Reading a minibinder's interface with a bacterial Ig-like domain

The surface this binder covers is a patch of strands and flanking loops, rich in aspartate and glutamate, on a bacterial Ig-like domain-containing protein from a marine sediment metagenome. The binder is a helical chain of 75 residues.

Target: MAITSNLAGPSFQDAPAWERIVTQIWATGDGHAEQSQTVNINGILQKIVLKASSVTGNPTVTLTIDDNGDNEIFNSGAKADGATYTFSVYEPISGIMKIAVDPSADPGGSSQTLTVVITLRGIR

Starting binder: SRYARFEARLEEINRILGHIKADELRLRLRLLERAFRRFLKQGAGLPDGERRFRELQAEAERLLAAAEEERRRQQ

Structure prediction before any mutation:
Amino acid sequence: MAITSNLAGPSFQDAPAWERIVTQIWATGDGHAEQSQTVNINGILQKIVLKASSVTGNPTVTLTIDDNGDNEIFNSGAKADGATYTFSVYEPISGIMKIAVDPSADPGGSSQTLTVVITLRGIR
Amino acid sequence: SRYARFEARLEEINRILGHIKADELRLRLRLLERAFRRFLKQGAGLPDGERRFRELQAEAERLLAAAEEERRRQQ
């Protein structure tokens, strides 16, 4: 019998590991104004997952992360909608991080939703 | 408060830029937002804080004007 603790999710074995999830949403007609949220994190950021839903407008999304000193410590570049992107980093961070997503265009179509989910994982 | 009014002005610019293609202006807005946050954390209490805030206000007005002009060009 194999031990499969990896399948239990990030929090199952998270001391000292951590995870934070941030979601940003645009609906058809909202435009593509940048949206941001803050999270308070202390530790070493090691994994960033950027997931964007598929919408007719085919926007790119650009993820940036600013540290507590308001320095940009991560920039994904423009990434097409309708996919999941992973990034391995090694970024010591402390305090309030700003997670911002900048879409290139409105979701378009009819009653569609661009949903962008950012998952941050790391250690203390 | 004047800082709340400034934040509202930045959000107005963000909404305008959300309806046009203006990568350079969006970058200017992001840089201005960073500068404002640093000002709040470090600069507001310094002897030249009033001058620093006036400079931020002037840049916001220039950016708003540029955003409105670009919106007109793209309509």

Each step edits the parent sequence, meaning the best design so far, and is compared with it. All structures and outcomes here are computed, and none comes from an experiment.

The first step is I20H, in a binder loop where Ile20 hydrogen-bonds through its backbone to the target's His32. Does it bring stronger binding? Prediction: no, binding weakens sharply. The model cannot place the variant with confidence. A backbone contact does not explain this, though isoleucine may help shape the loop.

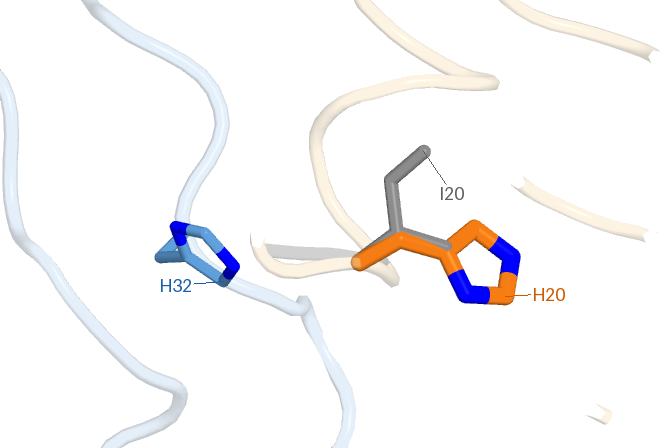
I20H overlaid on the parent's pose near target His32, with the old side chain gray, the new one orange and target residues blue. Here and below, any dashes link polar atoms that lie close in one sampled model; the description keeps to bonds found in a majority of the models.

On the binder's second helix, Arg30 forms a salt bridge with target Glu34, and both hydrogen-bonds to and rests against target Thr64. Does R30K leave binding unchanged? Prediction: no, binding goes up. Lysine makes the same contacts, so the cause is unclear; its slimmer tip may fit better. R30K joins the parent sequence.

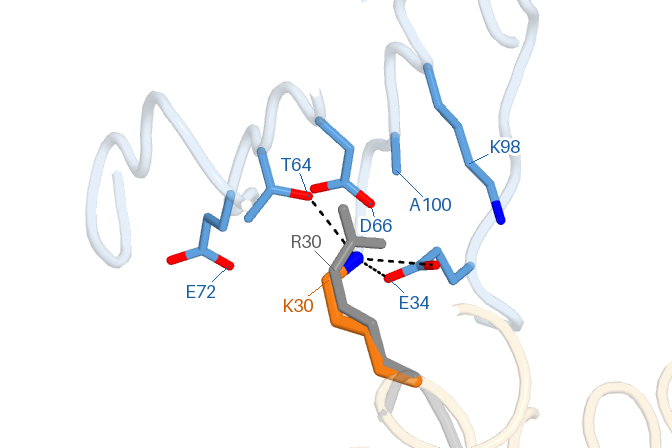
R30K with target Glu34, Thr64 and their neighbors.

Further along that helix, Arg37 lies against target Asp70 and pairs with its charge. If the budget covers only improvements, does R37K qualify? Prediction: it doesn't; binding drops steeply. No reliable pose emerges. Since the charge is preserved, arginine's reach or broad guanidinium group probably matters here.

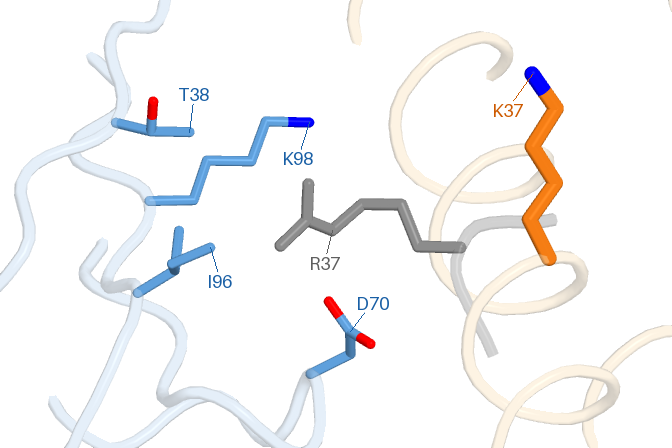
R37K overlaid on the parent's pose near target Asp70 and Lys98.

Arg26, also on the second helix, hydrogen-bonds to the backbone of target His32 and forms a salt bridge with target Asp102. Would R26A disrupt binding? Prediction: yes, severely. Alanine only grazes Asp102, and likely costs so much because a methyl group can supply neither interaction.

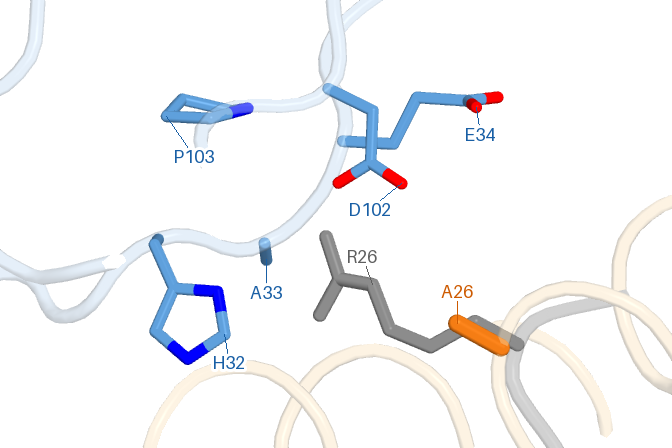
R26A with target His32 and Asp102.

The binder's Arg34, on the same helix, bridges the target's Asp66 and Glu72 and leans on the latter. Does R34L strengthen binding? Prediction: no, binding is much weaker. The complex has no dependable arrangement, plausibly because a hydrophobic side chain leaves two carboxylates without their partner.

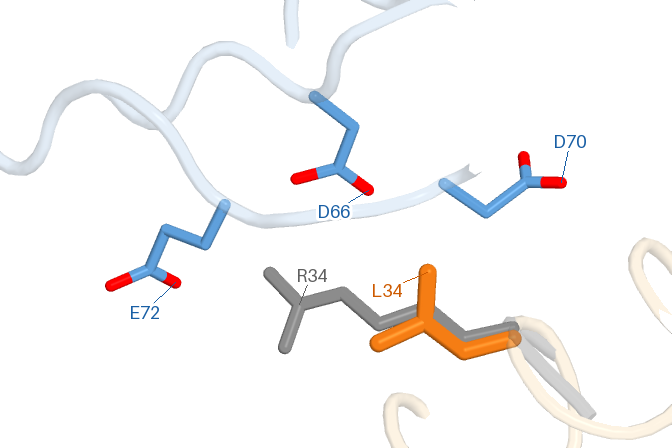
R34L overlaid on the parent's pose near target Asp66 and Glu72.

R26I returns to the arginine linking target His32 and Asp102. Does binding stay the same? Prediction: no, it falls a long way. The model finds no convincing fit. Taken with alanine, this suggests that hydrophobic bulk cannot stand in for charge and hydrogen bonding.

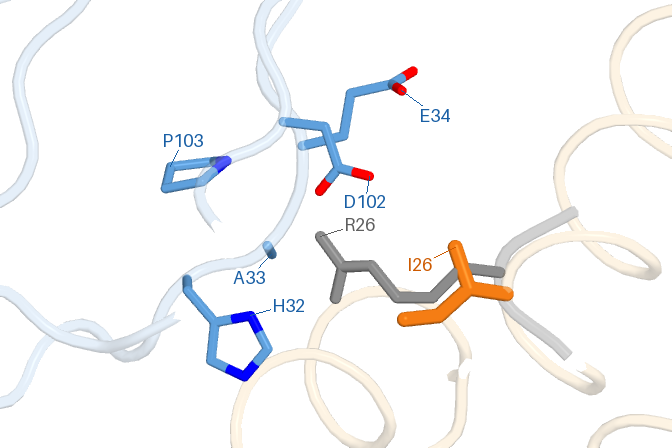
R26I with target His32 and Asp102.

K30V replaces the binder lysine that contacts target Glu34 and Thr64. Does it earn a place among the improvements? Prediction: it doesn't; binding declines heavily. The binder's placement becomes uncertain. Lysine and arginine both reach Glu34 with a positive charge, which short, neutral valine presumably cannot replace.

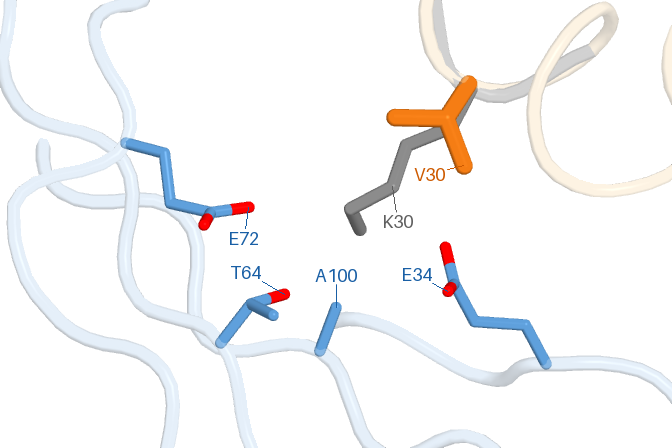
K30V overlaid on the parent's pose near target Glu34 and Thr64.

Arg38, on the second helix, sits against target Asp70 and hydrogen-bonds to its backbone. Would R38Y disturb binding? Prediction: yes, badly. Tyrosine hardly meets Asp70, perhaps because its rigid ring cannot bring a hydrogen-bond donor to the same spot.

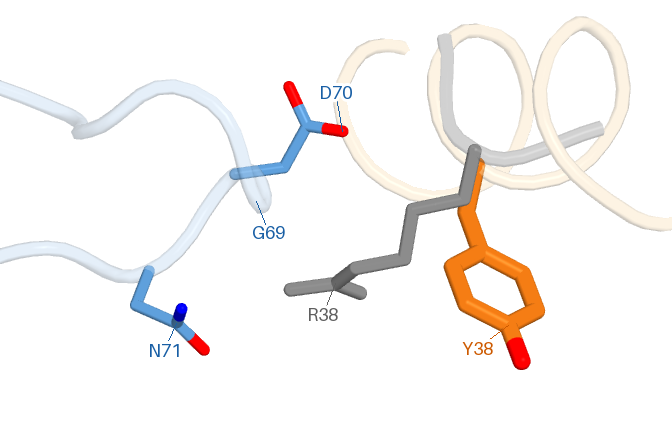
R38Y with target Gly69, Asp70 and Asn71.

On the binder's first helix, Asn14 hydrogen-bonds to the backbone of target Glu34. Does N14R bring tighter binding? Prediction: no, binding weakens greatly. No trustworthy pose results. A positive charge looks attractive near glutamate, but arginine may be too long for this backbone contact.

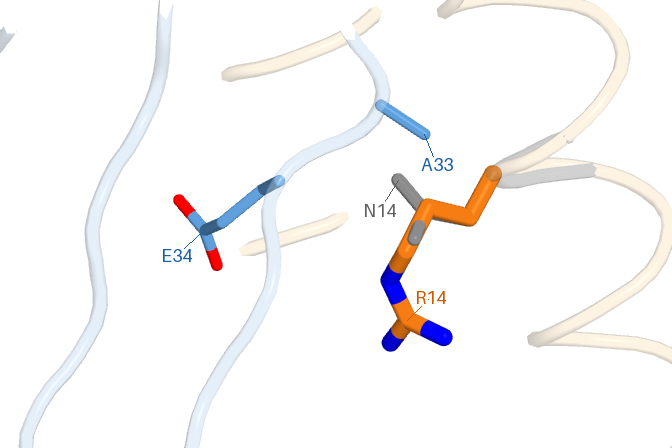
N14R overlaid on the parent's pose near target Ala33 and Glu34.

N14D swaps that same amide, the partner of target Glu34's backbone, for a carboxylate. Is binding unchanged? Prediction: no, it goes far down. Again the model cannot settle on a placement. Aspartate matches asparagine's size but loses its donor and adds negative charge near an acid. Together, the two variants suggest a need for a small, neutral amide.

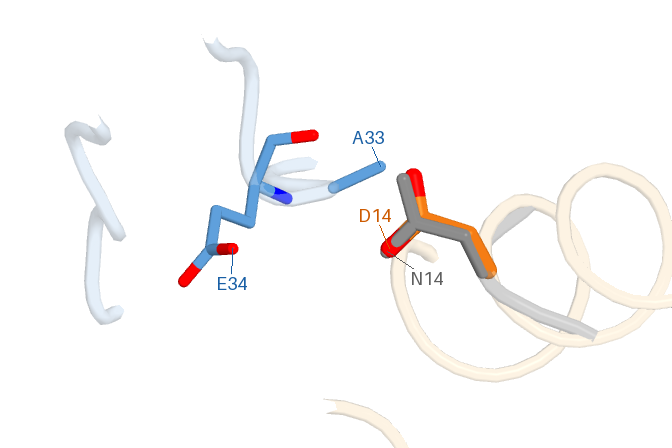
N14D overlaid on the parent's pose near target Ala33 and Glu34.

The binder's Leu64, on its third helix, has no lasting contact with the target. With room only for improvements, does L64R qualify? Prediction: it qualifies; binding goes up. Arginine makes no lasting contact either, so the interface offers no explanation. Extra positive charge might suit the acidic target from a distance. L64R is carried forward.

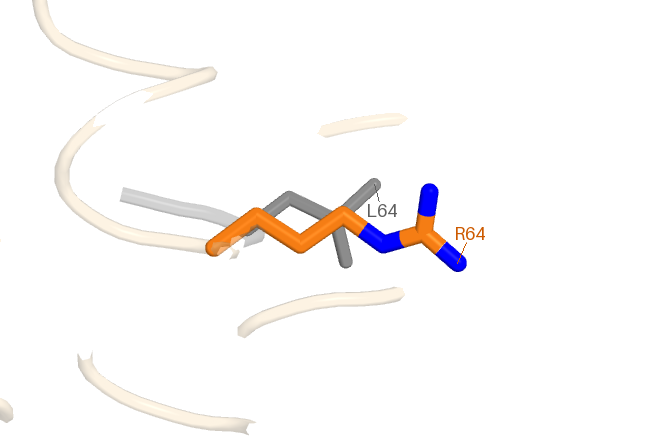
L64R, with no target residue close enough to draw.

R38I revisits the arginine that lies on target Asp70 and bonds to its backbone. Would it disrupt binding? Prediction: yes, by a wide margin. Isoleucine merely brushes target Gly69 and Asp70. As with tyrosine, the likely loss is a long, flexible hydrogen-bond donor.

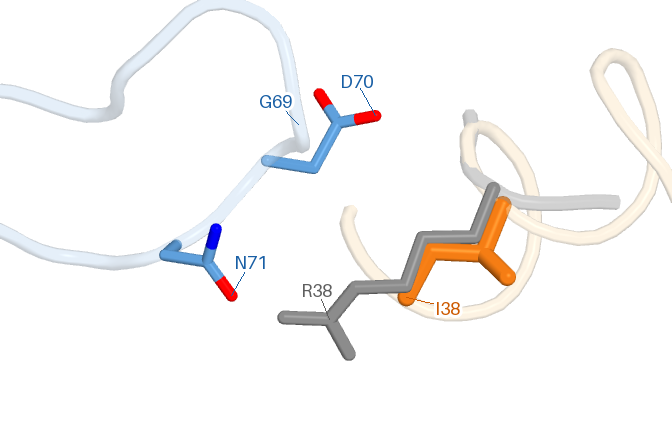
R38I with target Gly69, Asp70 and Asn71.

R34H puts histidine in place of the arginine spanning target Asp66 and Glu72. Is binding stronger? Prediction: no, it is far weaker. The variant has no well-defined pose. Histidine is polar but shorter and mostly uncharged, so, like leucine, it probably cannot satisfy the two acids.

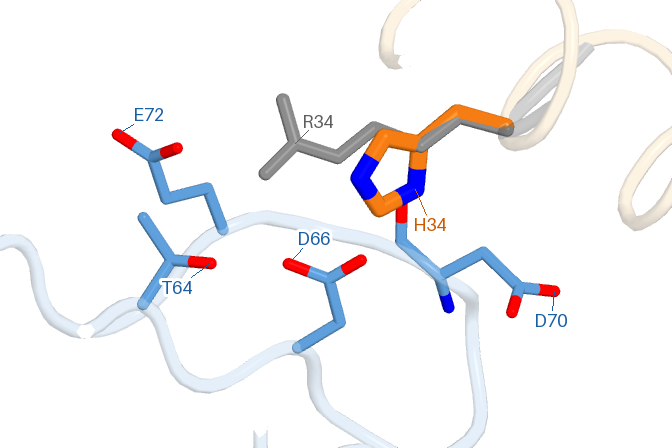
R34H overlaid on the parent's pose near target Asp66 and Glu72.

Late in the second helix, Lys41 hydrogen-bonds to the backbone of target Asn68 and forms a salt bridge with target Asp70. Does K41A leave binding as it was? Prediction: no, binding drops substantially. Alanine holds no persistent contact, and the binder's Arg38 also loses its hydrogen bond to Asp70. Lys41 may therefore steady its neighbor's hold on this loop.

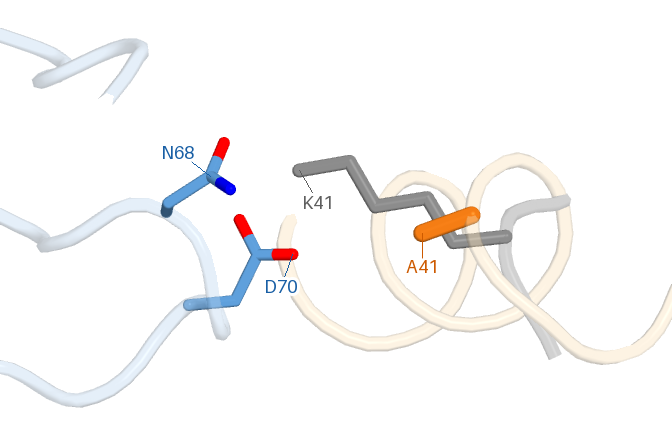
K41A with target Asn68 and Asp70.

The binder's Glu33, on the second helix, pairs with target Lys98 but also sits near the like-charged target Glu34. Does E33R make the cut as an improvement? Prediction: it does; binding rises. Arginine forms no stable contact, so relieving the repulsion may be worth more than the lost salt bridge. E33R enters the parent sequence.

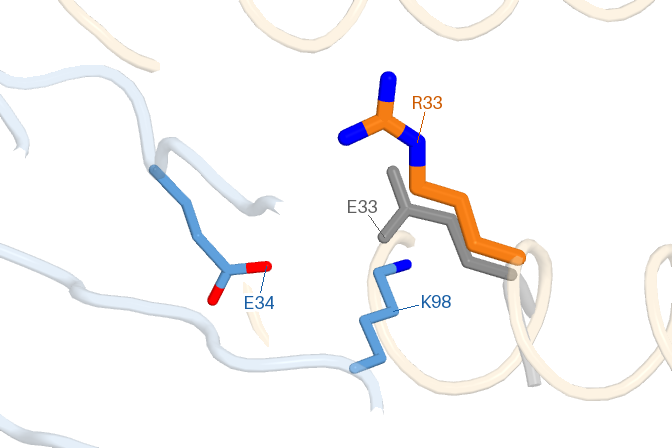
E33R with target Glu34 and Lys98.

On the first helix, Gly18 uses its backbone to hydrogen-bond with target His32, including that residue's own backbone. Would G18S disrupt binding? Prediction: yes, markedly. Serine keeps the backbone-to-backbone bond and presses against target Ala33, but the other His32 bond disappears, as does the one from binder His19 to the backbone of target Asp30. Even a small side chain may distort this close approach.

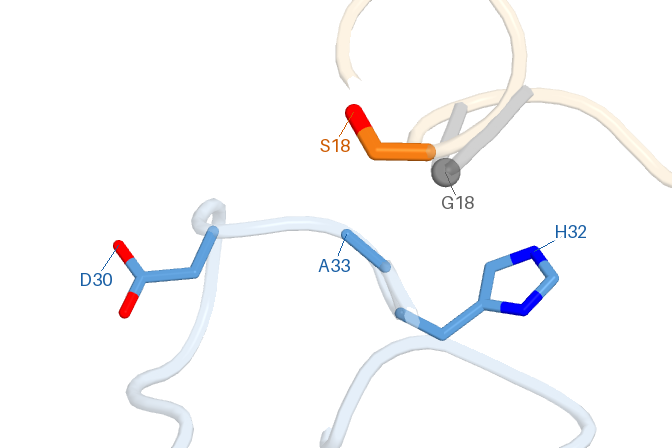
G18S with target Asp30, His32 and Ala33.

The best design overall carries R30K, E33R and L64R. It is predicted to bind far better than the start, with a confidently modelled interface.

Final binder: SRYARFEARLEEINRILGHIKADELRLRLKLLRRAFRRFLKQGAGLPDGERRFRELQAEAERLRAAAEEERRRQQ

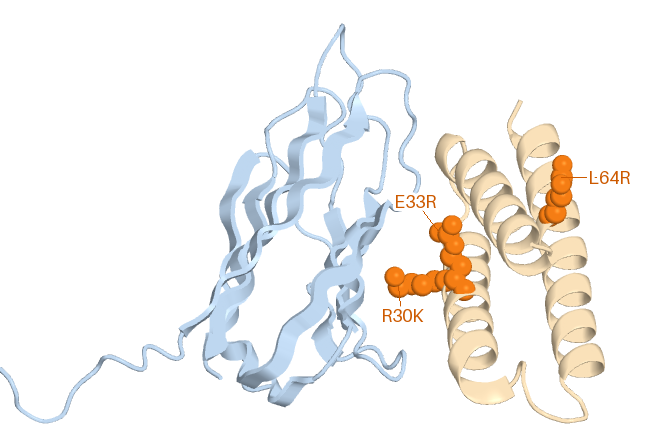
The final complex, with the target pale blue, the binder pale orange and the side chains that differ from the start as orange spheres.

What does this target want from a binder? The predictions favor a row of long, positive side chains on the second helix. Arg26 serves the target's His32 and Asp102, Lys30 its Glu34 and Thr64, and Arg34 its Asp66 and Glu72, while Arg37, Arg38 and Lys41 hold the loop around its Asp70. The choice of base matters, with lysine preferred at binder position 30 and arginine at 37.

Facing the target's loop from Asp30 to Glu34, the predictions favor keeping the binder's small amide at Asn14, the bare backbone of Gly18 and the isoleucine at position 20, with His19 adding a hydrogen bond. They also prefer arginine at binder positions 33 and 64, although neither makes a steady contact. They argue against acids near target Glu34, short, hydrophobic or aromatic replacements in the basic row, and added bulk where the two backbones meet.